# Mutating a nanobody against an Xre/MbcA/ParS-like antitoxin domain

The chemical problem at this site was a mixed surface: a largely nonpolar loop lay beside helices studded with acidic and basic side chains. A binder had to cover the greasy parts without burying a charge that had no partner.

The target was an antitoxin Xre/MbcA/ParS-like toxin-binding domain-containing protein from Gammaproteobacteria, possibly just one domain of it, and the binder was a 116-residue nanobody. All structures and binding effects here were estimates from structure prediction, not measurements.

Target sequence: MATLKIGSPPAHGYELPSSWAEAFCTTVDHIARFVDLPSQSLKRKDRIMNVKVQTRLIEVHALLRRVRPWFNSDQAAWAWYIGEPLVAFGRLTPAEIIKIHHEKGIEALNDWITERELGGFQ

Starting nanobody: EVQLQASGGGLVQAGGSLRLSCAASRSISSFLAMGWYRQAPGKQRELVASILNTGTAFYPDSVKGRFAISRDNAENTVYLQMNSLKPEDTAVYYCNTVDGADLEFWGQGTQVTVSS

The two are predicted to dock like this:
Amino acid sequence: MATLKIGSPPAHGYELPSSWAEAFCTTVDHIARFVDLPSQSLKRKDRIMNVKVQTRLIEVHALLRRVRPWFNSDQAAWAWYIGEPLVAFGRLTPAEIIKIHHEKGIEALNDWITERELGGFQ
Amino acid sequence: EVQLQASGGGLVQAGGSLRLSCAASRSISSFLAMGWYRQAPGKQRELVASILNTGTAFYPDSVKGRFAISRDNAENTVYLQMNSLKPEDTAVYYCNTVDGADLEFWGQGTQVTVSS
């Protein structure tokens, strides 16, 4: 059994929603809500391996990996993702940006992270 | 301190177009993002478009496909092209900037009225 660790490769070679739920002390339903996937697609083994499901989880994991150094824990990075209002995006959270704008939201968040890294502690 | 001047509002028939301009008193390349917001009477101010320094634009679903934000660094100006306007788009439109410390600077509003 392997719990998600942000920045480490998944133990099974694919993203496993139960490992996410364990790492963030939550449920698979909660994970599904905040990555904008149907809950049933994260509960069935055949659905978890679907390319769309894996792509979304990989995209969110990659965002979390980029911001992970800003926080003291994986759980704090997750809390940022689900709850931190971003001023440049009208105070939408990262999760809301992805829910509303899908791949364009992910692109915008990655660009925003890049701009913050250049203007911040660098 | 930056001064922002929004202009281009007016009265337009439903289905029409308007282009809003936001001129900044200093280089817009120095900001993390610039955005357009709107506020209808009795409603909270809401984002309608944002553009990052990299040129990446972001829109809520209510205006997606109808509004386009753009920037002209040489003119220190950000534009909002509004097409297929609806009466629901009637509001005072404000531009803002966001710097690297997440400080916001706001311009005066420009009224947009869409008649049915």

Numbering ran sequentially along each chain, with no antibody scheme. A script chose the mutations, and each candidate was built on the running best and compared with it.

## E104->D

Binder E104, in CDR3, lay against target V87 and formed a salt bridge with target R91. With E104->D in place, predicted binding was weaker than for the running best. No reliable pose emerged. Aspartate keeps the charge but is one methylene shorter, so reach probably mattered.

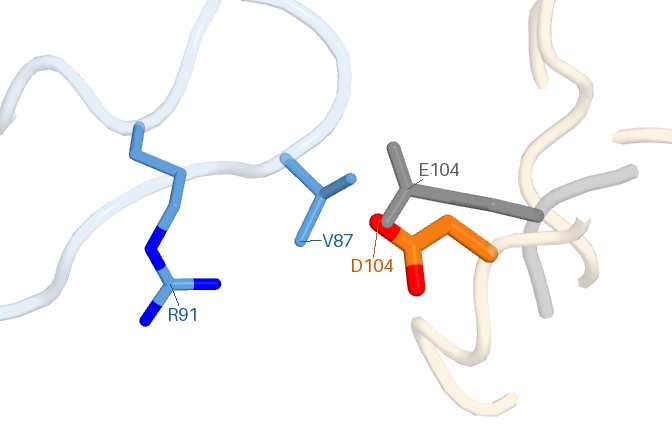
E104->D beside target V87 and R91, with the old side chain gray, the new one orange and target residues blue. Throughout, dashed lines are the polar contacts of just the one model drawn; some don't hold up in repeat predictions, and the text doesn't count them.

## L52->V

Binder L52, in CDR2, rested on target D111 and W112. The L52->V candidate underperformed the running best in the prediction. Its placement was uncertain, but the shorter, beta-branched valine plausibly fell short of the tryptophan.

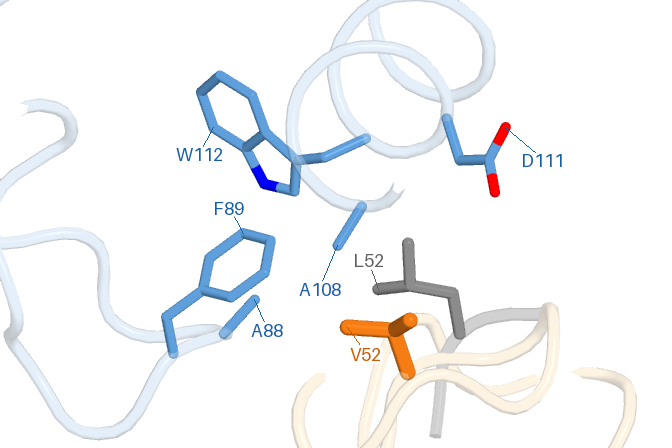
L52->V with target A88, F89, A108, D111 and W112.

## F58->G

Binder F58, also in CDR2, nestled against target F89, L92, I97 and H101. Changing it to glycine made the modelled hold much looser. There was no trustworthy pose to inspect, though removing the side chain presumably left this mostly hydrophobic patch uncovered.

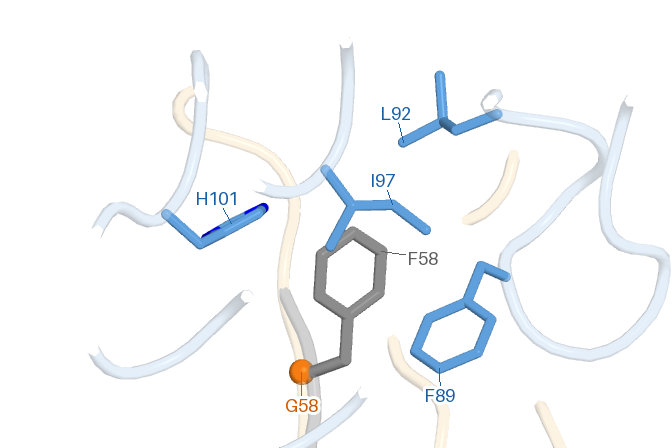
F58->G laid onto the earlier pose, with target F89, L92, I97 and H101.

## Y59->L + D102->N

Binder Y59 (CDR2) hydrogen-bonded through its backbone to target H101, while binder D102 (CDR3) formed a salt bridge with target R116. In the Y59->L + D102->N variant, the predicted hold was much weaker, and the complex could not be placed with confidence. Losing the charge opposite R116 was a plausible cause, but this pair could not separate the two mutations.

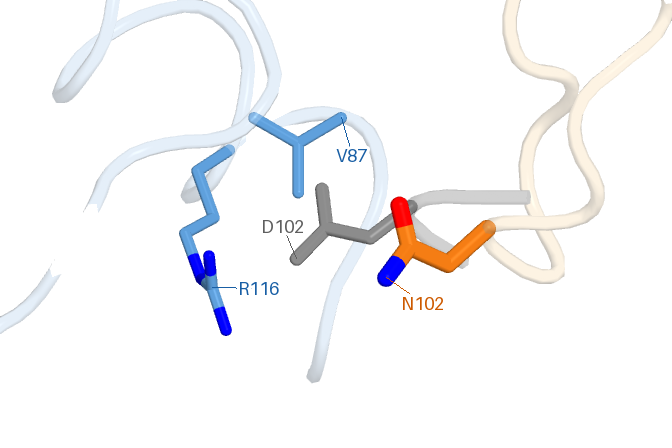
D102->N laid onto the earlier pose, with target V87 and R116.

## N53->S

Binder N53, in CDR2, only grazed target E115. With N53->S, computed binding stayed about the same. Serine hydrogen-bonded to E115 through both backbone and side chain, but such bonds may only have replaced bonds to water. The running best kept N53.

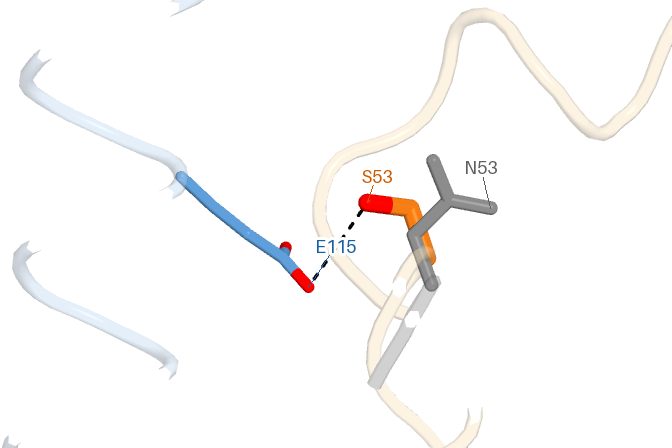
N53->S next to target E115.

## T56->N

Binder T56, in CDR2, touched target A108 and hydrogen-bonded to target D111. Once the binder acquired T56->N, the complex was predicted to be less stable. The pose was unresolved. Asparagine can also donate a hydrogen bond, but it probably could not match threonine's compact arrangement of hydroxyl and methyl.

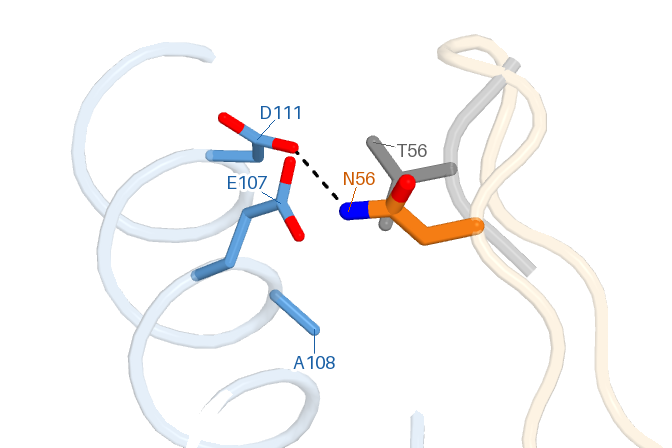
T56->N with target E107, A108 and D111.

## L32->R

Binder L32, in CDR1, leaned on target E115. With L32->R in place, expected binding was weaker than for the running best. No dependable pose showed whether arginine paired with the glutamate. Nearby target R116 may have repelled it, or leucine's nonpolar shape may simply have fitted better.

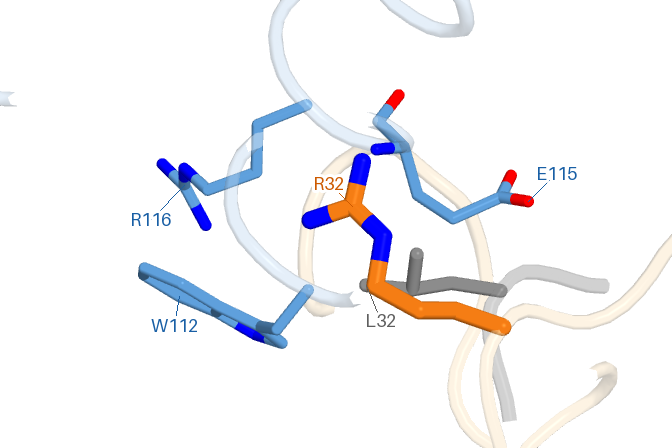
L32->R with target W112, E115 and R116.

## T56->V + F58->M

Binder T56 contacted target A108 and D111, and binder F58 covered the patch around target F89. The T56->V + F58->M candidate was computed to underperform the running best, and its binding geometry remained unclear. Valine lacked the hydroxyl for D111 and methionine was more flexible than the ring, so either could have contributed.

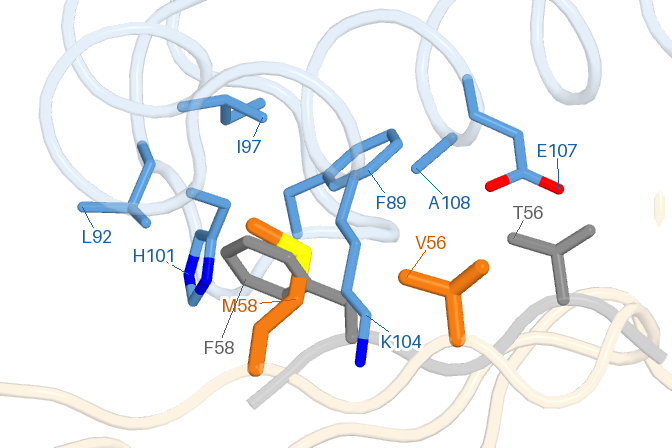
T56->V + F58->M with target F89, L92, I97, H101, K104, E107 and A108.

## F58->L

The ring of binder F58 still lay against target F89, L92, I97 and H101. Changing it to leucine made the predicted hold much tighter, and this candidate became the running best.

L58 kept target F89 and H101 but traded L92 and I97 for K104 and A108. Elsewhere, binder L52 reached target A108, and binder T54 shifted its packing from target E115 to D111, gaining a hydrogen bond there. Binder L47 lost contact with target G90, and binder S50 lost its hydrogen bond to the target A88 backbone. The smaller, branched side chain apparently let CDR2 settle more favorably against the helical surface.

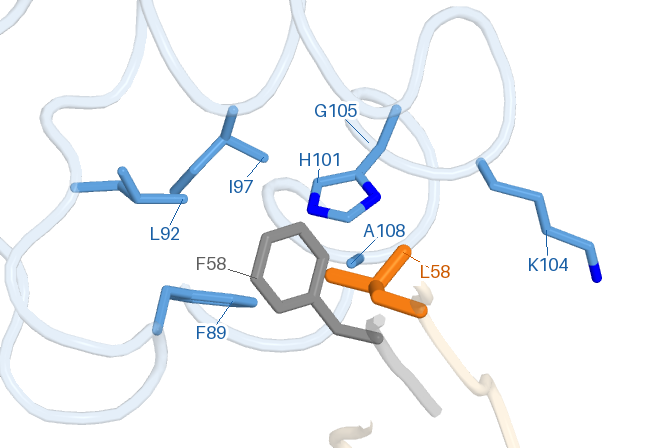
F58->L with target F89, L92, I97, H101, K104, G105 and A108.

## Y59->Q

Binder Y59 had its backbone hydrogen bond to target H101. In the Y59->Q variant, the modelled hold was essentially unchanged. Q59 merely brushed H101, while binder S50 regained its bond to the target A88 backbone. The tyrosine ring therefore seemed dispensable, although the mutation was not carried forward.

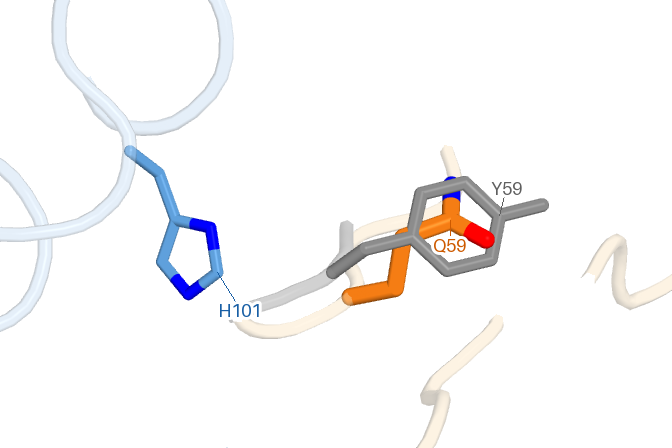
Y59->Q beside target H101.

## D102->M

Binder D102 now touched target V87 as well as pairing with target R116. With D102->M, predicted binding deteriorated sharply, and no convincing pose was found. Methionine could offer nonpolar contact but no countercharge. Together with the earlier pair containing D102->N, this suggested that the salt bridge was important.

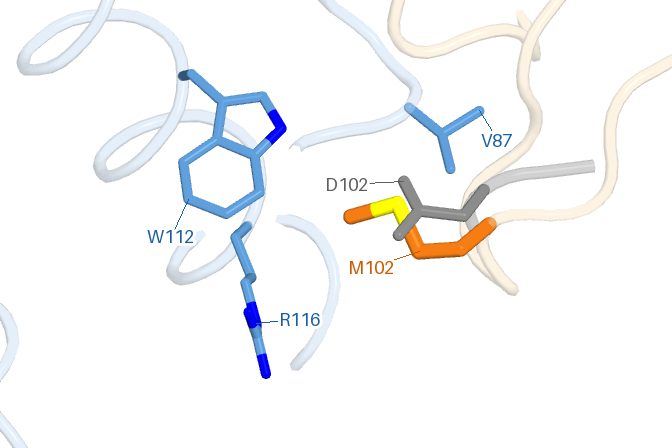
D102->M with target V87, W112 and R116.

## L58->Y

Binder L58 sat among target F89, H101, K104 and A108. With tyrosine there, the complex was expected to be far less stable. The model could not settle on a placement. A ring had already fared worse than leucine here, and the added hydroxyl probably brought more crowding and a cost for shedding water.

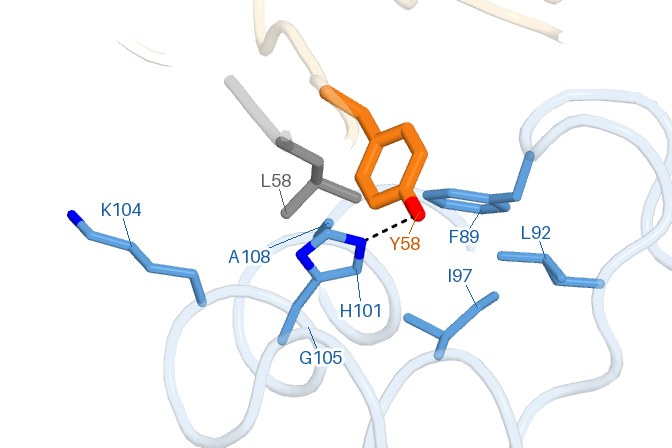
L58->Y with target F89, L92, I97, H101, K104, G105 and A108.

## G100->L

Binder G100, in CDR3, made only glancing contact with target R116. With G100->L in place, predicted binding was stronger, and this candidate became the running best.

L100 lay against target R116 and G119 and hydrogen-bonded to R116 through its backbone. Binder S50 recovered its bond to the target A88 backbone, binder L52 regained target W112, and binder T54 touched target E115 again. Leucine likely filled empty space along the arginine's aliphatic stem, and replacing glycine may also have steadied the loop.

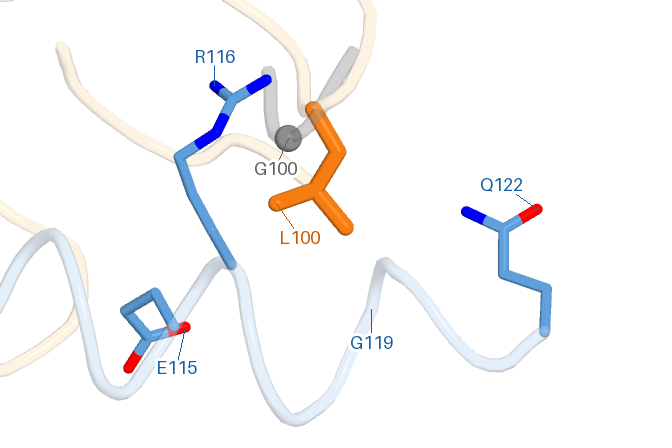
G100->L with target E115, R116, G119 and Q122.

## L58->Q

Binder L58 remained in contact with target F89, H101, K104 and A108. The L58->Q candidate fell far below the running best in the prediction and had no credible pose. Glutamine is roughly leucine's size, so the likelier problem was a polar amide in a spot suited to hydrocarbon.

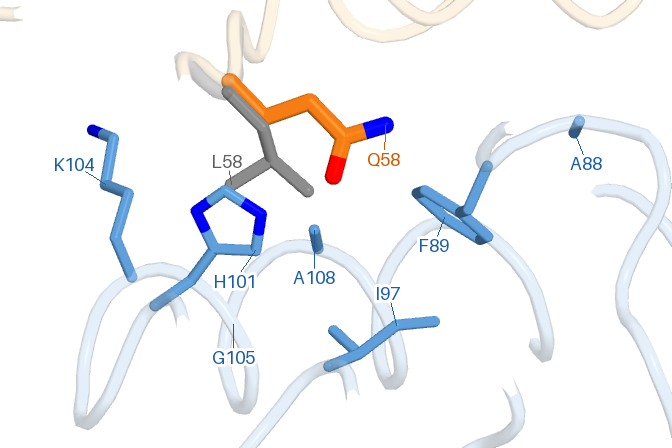
L58->Q laid onto the earlier pose, with target A88, F89, I97, H101, K104, G105 and A108.

## L58->F

This mutation restored the original ring, now alongside binder L100, in place of the leucine touching target F89, H101, K104 and A108. The computed hold became looser.

F58 retained only target F89. Binder Y37 lost target G90 and binder L52 lost target F89, although binder N53 gained packing against target E115. The bulkier ring seemed to hinder the fit of its neighbors too.

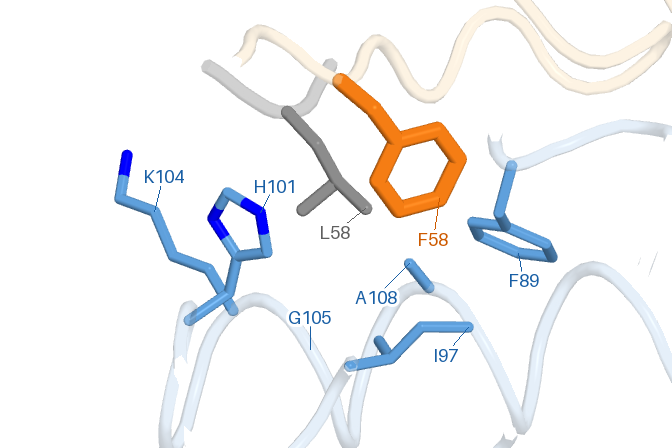
L58->F with target F89, I97, H101, K104, G105 and A108.

## T54->S + Y59->S

Binder T54, in CDR2, hydrogen-bonded to target D111 and lay against D111 and E115, while the backbone of binder Y59 bonded to target H101. In the T54->S + Y59->S variant, the predicted hold was stronger, making it the running best.

S54 kept both interactions with D111 but left E115, which binder N53 now rested against. S59 hardly reached H101. These contacts did not clearly explain the gain, and neither mutation could be credited alone.

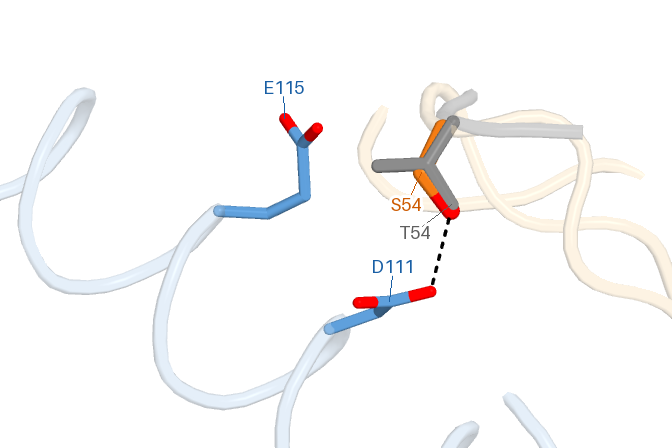
T54->S with target D111 and E115.

## A57->E

Binder A57, in CDR2, just skimmed target K104. With A57->E, modelled binding deteriorated relative to the running best. Glutamate also only skimmed the lysine and formed no salt bridge. The contacts left the loss unexplained.

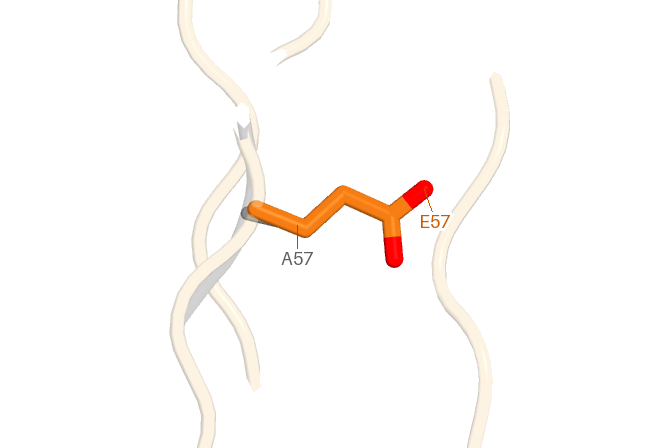
A57->E, with no target residue close enough to be drawn.

## T56->I

Binder T56 lay against target E107 and A108 and hydrogen-bonded to target D111. Given T56->I, the complex was predicted to be less stable.

I56 touched the same target residues but could not hydrogen-bond to D111. Binder A57 gained a backbone bond to target K104, but packing was lost between binder L52 and target W112, binder N53 and target E115, and binder S54 and target D111. Taken with the asparagine and valine candidates, this suggested a need for a small side chain bearing a hydroxyl.

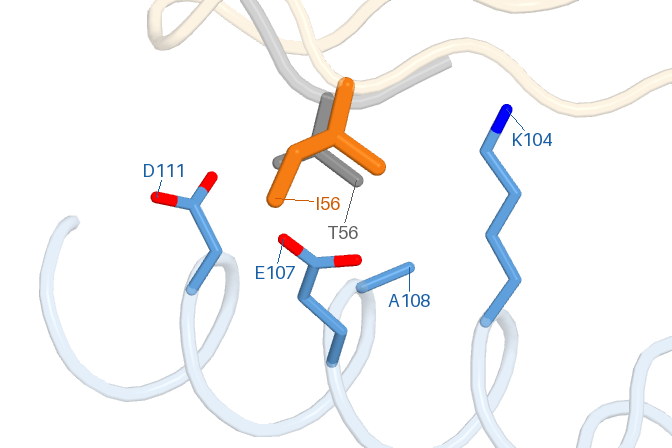
T56->I with target K104, E107, A108 and D111.

## The overall best design

The best design carried T54->S + F58->L + Y59->S + G100->L. It was predicted to bind far better than the start, with a confidently modelled interface.

Final nanobody: EVQLQASGGGLVQAGGSLRLSCAASRSISSFLAMGWYRQAPGKQRELVASILNSGTALSPDSVKGRFAISRDNAENTVYLQMNSLKPEDTAVYYCNTVDLADLEFWGQGTQVTVSS

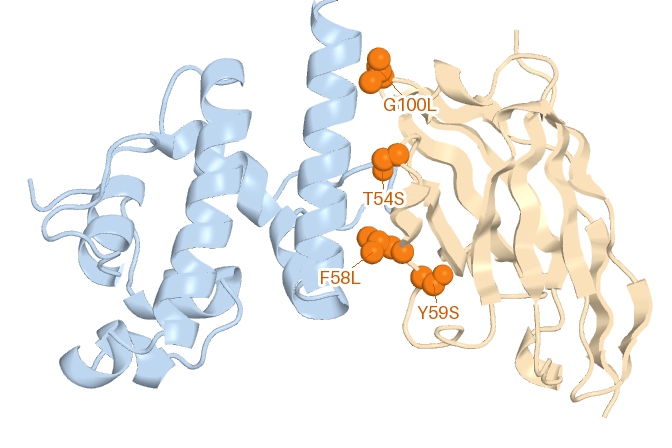
The whole final complex, with the target pale blue, the binder pale orange and side chains that differ from the start as orange spheres.

## What this target wanted from a binder

The predictions favored a medium-sized, branched hydrophobe at binder position 58, facing target F89, H101, K104 and A108. Leucine beat aromatic rings and a polar amide, and glycine fell well short even of the original phenylalanine. Leucine was also preferred at binder 52 and 32, near target W112, and at binder 100, against target R116 and G119. Binder A33, L47, S50 and V98 completed the modelled cover of the target loop from V87 to G90.

For the charged surface, the predictions favored small hydroxyl side chains at binder 54 and 56, both bonding to target D111. They also favored acids with the reach to meet the target's arginines: binder D102 for R116 and binder E104 for R91. Binder 53 and 59 tolerated the polar replacements tried.

The predictions argued against removing the charge at binder 102, shortening 52 or 104, replacing T56, or adding a charge at 32 or 57 just because an opposite one lay nearby.